# Fitting a minibinder to a mycobacterial glycosyl transferase

A tryptophan sits on a helix of our target, with leucines and a second tryptophan along the next turns and a methionine nearby. The target is a glycosyl transferase family 1 domain-containing protein from Mycobacteriales, possibly just one domain of it, and our binder has 71 residues.

Here is the target: MHAVALGRLGVRKGSYDLIDAVAALDETVRNRLLATLAGDGDVDQVRAAVAEAGLGATIDVVGWLDPMARDELLCRANIFVWPSRNEGLPMALLEAMANGLAPVTTTAGSIGEVVTDGVNGLLVGPAHADQLAHALGALVTDENLRARLGGVARERAGEFGLDRWYQQLTRLWASLAGDPHPSRR

And here is the starting binder: MSMLEKVVEEFKKMSKEELEEQLAINVKELQYFMDPDYPKTDNMSVKEAVAMSNFFIDQIEELLKLLKEAQ

Predicted complex (target, then binder):
């Protein structure tokens, strides 16, 4: 199973809470999981924490990804993890839902507009690595649950027009890939 | 007129070189808005966030159209 966490790496976005959650998983569950952490911020510190925890085989810290690389990652993934300690509406969550990823998120402001616990994602408390571990374990081990939550997440995204929005966004990024920063005088 | 129309009218006054510079600025702006750490979405509904991103997308599409016409 491939889980992705997209956002600035550090304490505020729950990078260490995710490391602690993966560390708490049973080894047979953890062996079935690849978690990719993509973002700028405390990249070296988070990567060092992964290594110190002995989780380098499970957690891959890739740093900042451009929009095309982020889209490729979202297309391959099964689980979207947003363990932020802050409230907000991550645009990456909307992209993930349009791709049919099963979300695992903290509770936050507008997230409740699109994610309902147990229906189209799993909600966990911020800074609760134990709850995050339980949610991840459930999605790794239960293919039917994961597929149902991801499918209903995609349907919910459709109700907001996010499928059309995501298609337009990805077409734009693809059209810019040859020269997204044209030369300047 | 709409906000998009006002912005597009300003784009139409630009030289090809100015349009290329503006495109680079607008692309960075969209990348920043889509950044998971963008704090200004904290108070946005889903529909507001989608509408804002569409505004950035539409501006870039108009700039690309104008640059194509300038060739």
């Amino acid at each position: 199973m491939h889980a992705v966490a997209l956002g600035r790496l550090g304490v505020r976005k729950g990078s260490y809470d995710l490391i602690d959650a993966v560390a708490a998983l049973d080894e047979t569950v953890r062996n079935r999981l690849l978690a990719t952490l993509a973002g700028d911020g405390d990249v070296d510190q988070v990567r060092a924490a992964v290594a110190e925890a002995g989780l380098g085989a499970t957690i891959d810290v890739v740093g900042w990804l451009d929009p095309m690389a982020r889209d490729e990652l979202l297309c391959r993934a099964n689980i979207f993890v947003w363990p932020s300690r802050n409230e907000g509406l991550p645009m990456a969550l909307l992209e993930a839902m349009a791709n049919g990823l099963a979300p695992v998120t903290t509770t936050a402001g507008s997230i409740g507009e699109v994610v309902t616990d147990g229906v189209n994602g799993l909600l966990v408390g911020p800074a609760h690595a134990d709850q995050l571990a339980h949610a991840l374990g459930a999605l790794v081990t239960d293919e039917n649950l994961r597929a149902r939550l991801g499918g209903v997440a995609r349907e919910r995204a459709g109700e907001f027009g996010l499928d059309r929005w995501y298609q337009q966004l990805t077409r734009l990024w693809a059209s810019l890939a040859g020269d997204p920063h044209p030369s300047r005088r | 007129m709409s906000m998009l129309e006002k912005v597009v009218e300003e784009f139409k006054k630009m030289s090809k070189e100015e349009l290329e510079e503006q495109l680079a600025i607008n692309v960075k702006e969209l990348q920043y808005f889509m950044d998971p750490d963008y704090p200004k979405t904290d108070n946005m509904s889903v529909k507001e966030a989608v509408a804002m991103s569409n505004f950035f997308i539409d501006q870039i599409e108009e700039l690309l159209k104008l640059l194509k016409e300038a060739q």

All the structures are computed, and every statement about binding is a prediction from a modelled interface, with nothing measured.

That first tryptophan is the target's W165. The binder lays its second and third helices against it and against target M91, L169, L172, W173 and L176. The loop joining those binder helices reaches toward target R8 and K13. We compare each mutant with the working design, meaning the best so far.

## L30K, P36D and D58L

With L30K, P36D and D58L together, the modelled interface deteriorates sharply, and no reliable pose emerges. In the starting binder, L30 rests on target W173, loop residue P36 nestles against target L6, G7, R70 and W82, and D58 only grazes target Q168. Putting charges at two packing positions is a plausible cause, but we cannot separate the three mutations. We keep the starting design.

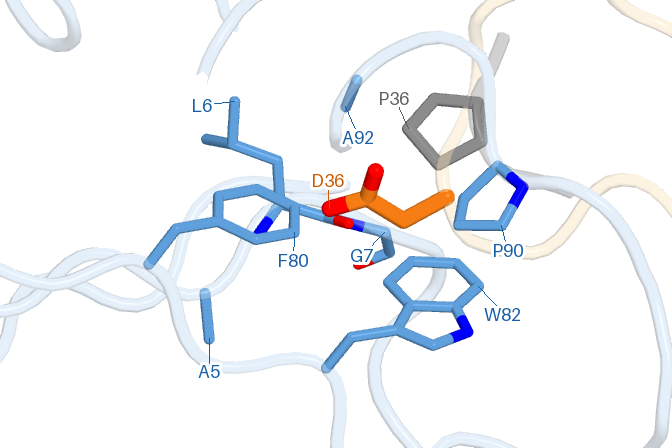
P36D, laid onto the earlier pose near target L6, G7, W82 and P90, with the old side chain gray, the new one orange and target residues blue. Dashes in these pictures mark polar contacts in a single prediction; a bond that most other predictions lack is treated as absent in the text.

## I57P

Computed binding goes down steeply with I57P. The binder's isoleucine, in the third helix, lies against target Q168, L169 and L172, whereas the mutant has no dependable placement. Proline lacks the backbone NH that a helix needs, so it probably distorts the helix as well as removing that packing. We discard it.

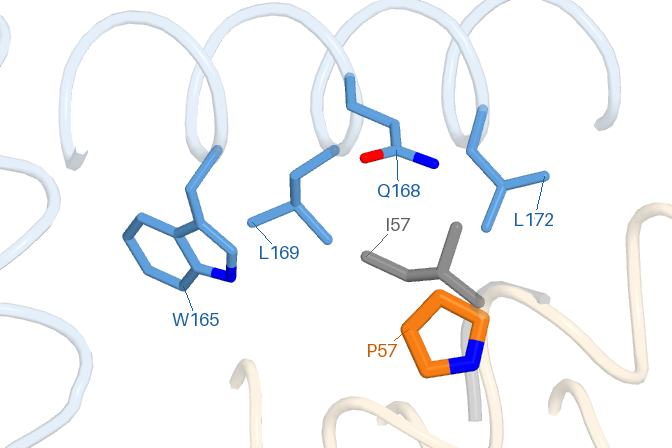
I57P, laid onto the earlier pose beside target W165, Q168, L169 and L172.

## F33K

F33K makes the modelled interface deteriorate badly. From the binder's second helix, the phenylalanine presses on target M91, a favorable pairing of aromatic ring and sulfur-containing side chain. With lysine, the binder finds no convincing pose, presumably because a charged, flexible chain is a poor cover for methionine. F33 stays.

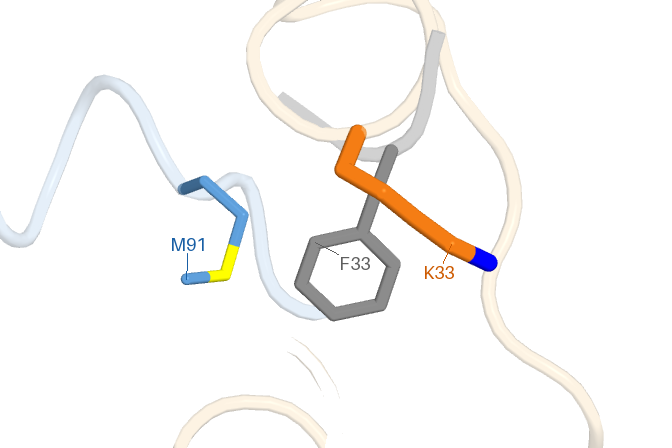
F33K, laid onto the earlier pose next to target M91.

## M44K

For M44K, computed binding goes down. Binder M44, in the connecting loop, hydrogen bonds to target S110 through its backbone. The mutant sits in a different pose, with the lysine against target L162 and that bond gone. Lysine has the same backbone atoms, so the loss likely reflects the repositioning. We retain methionine.

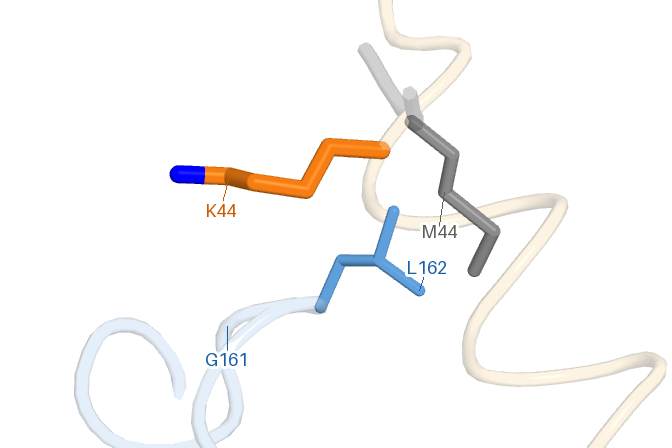
M44K near target G161 and L162, with the old binder laid onto the new pose.

## L30A

Now take L30A: the modelled interface deteriorates severely, leaving no trustworthy pose. Alanine is nonpolar and comfortable in a helix, but is probably too short to cover target W173 as the binder's leucine does. Together with the earlier lysine mutant, this suggests that the position needs hydrophobic bulk. Leucine remains.

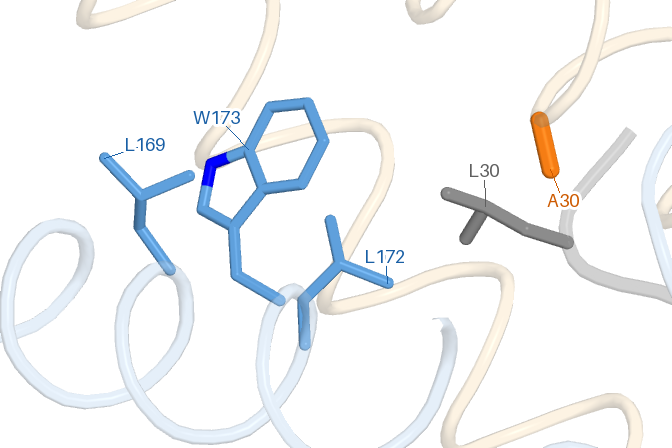
L30A facing target L169, L172 and W173.

## I60A

With I60A, computed binding goes up. The alanine, in the binder's third helix, still touches target L172, as isoleucine did. Elsewhere, binder L23 now meets target L176, Q31 meets target P67, and D37 meets target G7. A smaller side chain may let the binder settle closer. This becomes the working design.

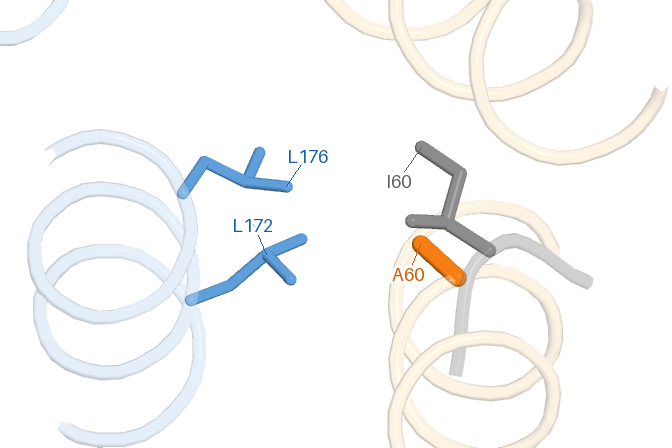
I60A beside target L172 and L176.

## N54T

The modelled interface improves when we add N54T. Asparagine and threonine alike only brush target W165 and Q168, so the position's own contacts do not explain the gain. Its neighbors on the third helix do change: binder V50 reaches target L162, S53 packs against W165, and D58 hydrogen bonds to Q168. Perhaps the helix seats slightly differently. We carry T54 forward with A60.

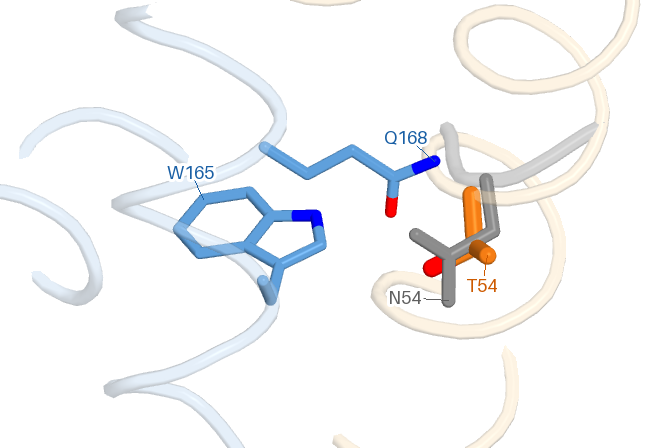
N54T near target W165 and Q168.

## A49V

A49V sends computed binding down a long way. Both side chains, on the binder's third helix, touch target M91. But with valine, binder F33 loses M91, Q31 loses target P67, and D35 loses a hydrogen bond to target W64. New salt bridges from binder D37 to target R8 and K13 do not compensate. The likely reading is that a branched side chain crowds the space around M91, so we keep alanine.

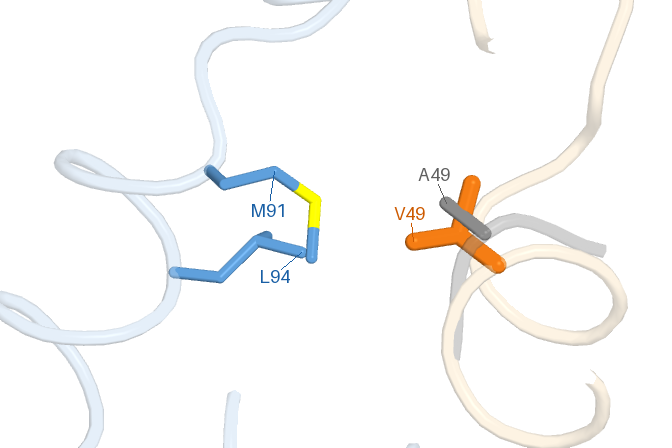
A49V against target M91 and L94.

## D35P

Under D35P, the modelled interface deteriorates greatly. The binder's loop aspartate hydrogen bonds to target W64, while proline makes no lasting contact. Next door, binder P36 loses target L6 and its backbone bond to K13, and Q31 comes away from target P67. Losing the hydrogen bond may unsettle the loop, with proline's rigidity possibly adding strain. D35 stays.

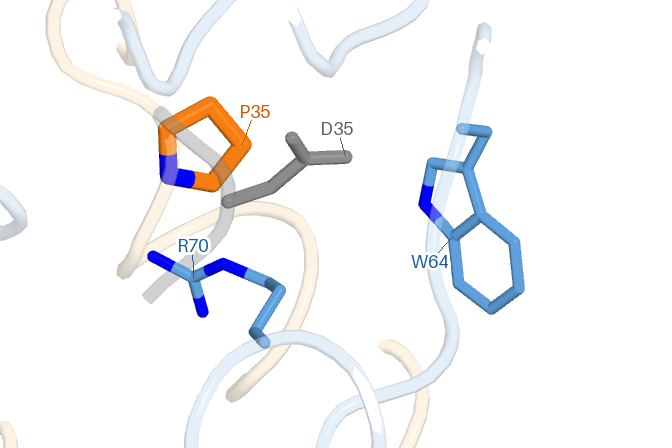
D35P near target W64 and R70.

## S2T

S2T leaves computed binding essentially unchanged. Neither residue, at the binder's N-terminus, holds any contact with the target. The backbone bonds from binder P36 and D37 to target K13 drop out, as does V50's contact with target L162, but nothing obvious links these shifts to so distant a mutation. The working design stands.

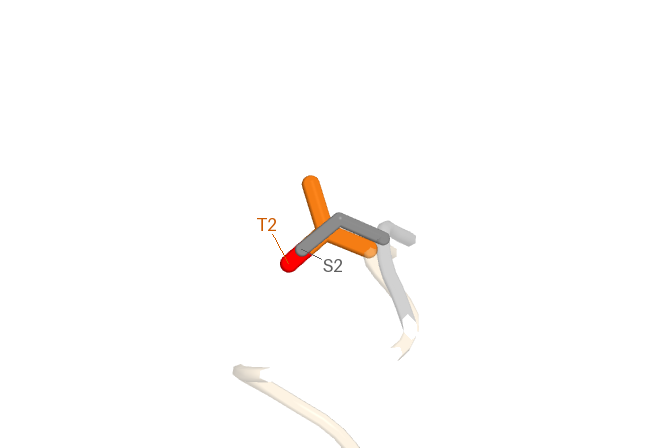
S2T, with no target residue close enough to draw.

## A24D, Q31M and I57M

Combine A24D, Q31M and I57M, and the modelled interface improves. On the binder's second helix, D24 just grazes target S183, where alanine had no steady contact, and M31 keeps glutamine's contacts with target P67 and W173. On the third, M57 retains target Q168, L169 and L172 and adds W165. Methionine is flexible, nonpolar and at home in helices, which plausibly suits both surfaces.

Binder P39 also gains target P90, while S53 gives up its packing against W165. We cannot credit any single mutation, and all three enter the working design.

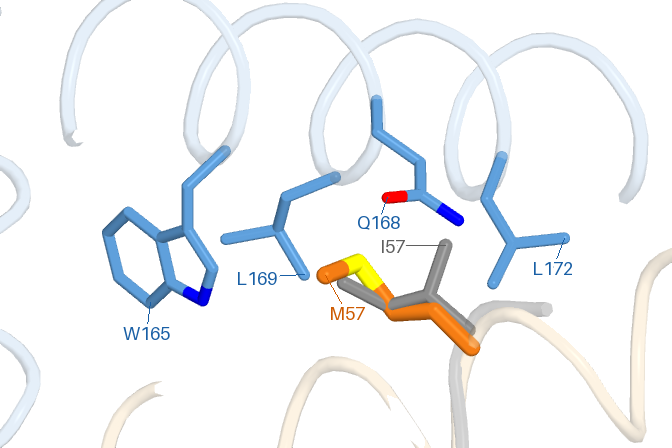
I57M among target W165, Q168, L169 and L172.

## D35S

Computed binding goes down heavily with D35S. Serine can form hydrogen bonds, but it is shorter than aspartate and does not hold target W64. Further along the loop, binder Y38 loses target R8, and D37 loses its bond to the backbone of target D40. Small gains at target G7 and L89 fall short. Since serine and proline both give up W64, that bond seems to help organize the loop. We keep aspartate.

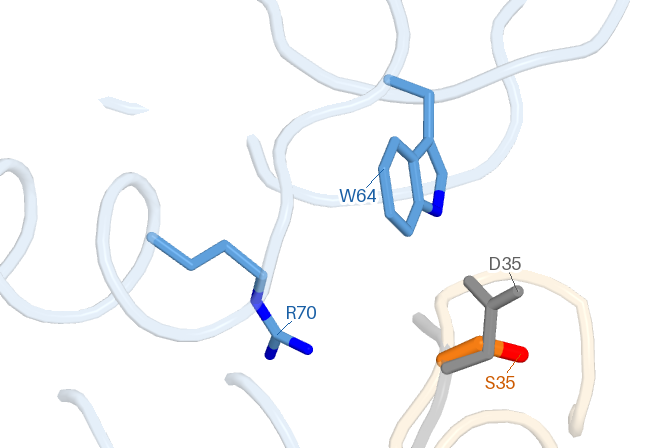
D35S near target W64 and R70.

## E20N, E61L and L64F

The combination of E20N, E61L and L64F makes the modelled interface deteriorate markedly, and the pose changes. Binder position 20 has no steady contact in either the working design or the mutant. On the third helix, E61 hydrogen bonds to target Q168 and L64 lies against target L176, but neither replacement engages the target. Leucine's side chain cannot make that bond, and phenylalanine may fit poorly, though their separate effects are unknown. None is kept.

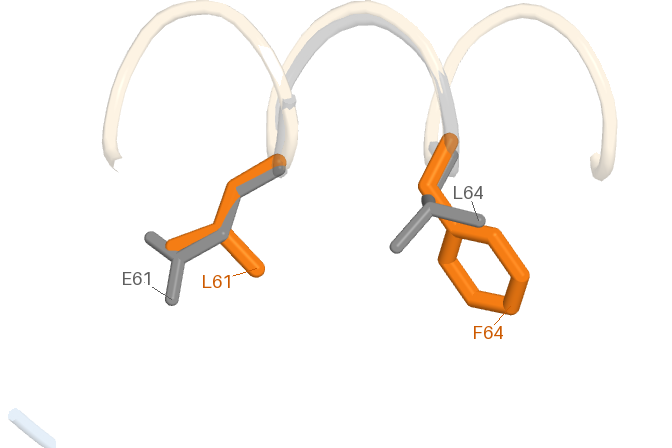
E61L and L64F, with the old binder laid onto the new pose and no target residue close enough to draw.

## Q71H

With Q71H, the modelled interface holds about level. This is the binder's C-terminal residue, and neither side chain makes a lasting target contact. Binder M34 picks up target E95 and P39 picks up target E87, without an appreciable benefit. We leave glutamine in place.

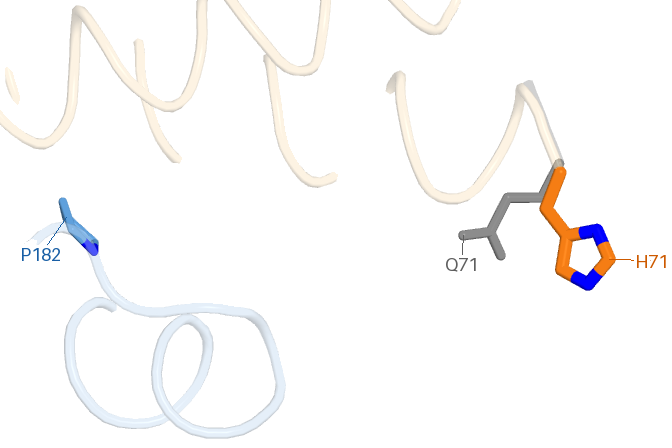
Q71H near target P182.

## V46L

When we make V46L, computed binding goes down. Early in the binder's third helix, valine fits against target L94, E113, V114 and F160. Leucine keeps the backbone bond to E113 but trades packing there for target L89. Meanwhile, binder D35 loses target W64, P39 loses target P90, and D37 sits near the like-charged target D40. The longer side chain may push the adjoining loop out of place. Valine stays.

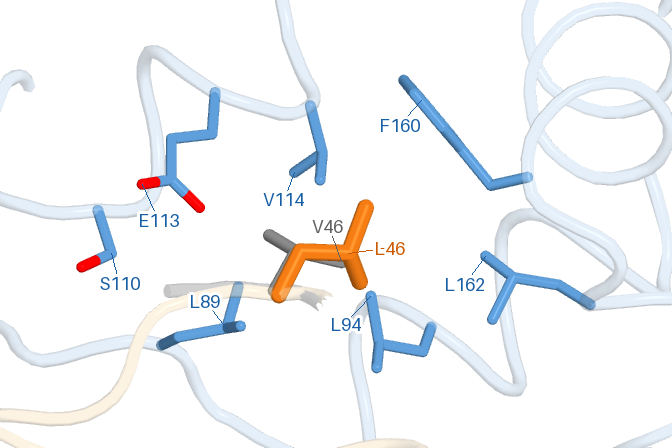
V46L among target L89, L94, E113, V114 and F160.

## What this target wants

The best design carries A24D, Q31M, N54T, I57M and I60A. Its computed binding is far above the starting design's, and its interface is confidently predicted.

Here is its sequence: MSMLEKVVEEFKKMSKEELEEQLDINVKELMYFMDPDYPKTDNMSVKEAVAMSTFFMDQAEELLKLLKEAQ

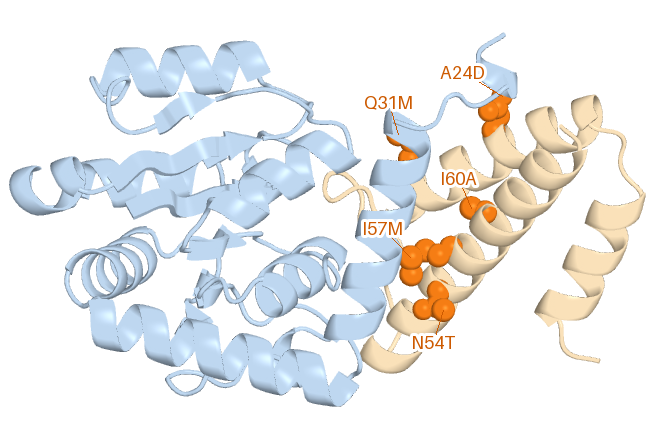
The whole final complex, with the target pale blue, the binder pale orange and the side chains that differ from the start as orange spheres.

The predictions favor nonpolar side chains sized to their places. Binder L30 covers target W173, F33 covers target M91, and M34 and M57 both reach target W165 and L169. Smaller residues are favored where room appears limited: A49 at target M91, A60 at target L172, and valine rather than leucine at binder position 46.

Around that core, the models favor polar partners, above all binder D35 for target W64. Binder E61 at target Q168 and L64 at target L176 are worth retaining, on less direct evidence, and the conservative mutations at the binder's ends make little difference.

The predictions argue against charges on the hydrophobic contacts, lysine at binder position 44, proline at 57, shrinking L30, enlarging V46 or A49, and giving up the loop's hydrogen bond to target W64.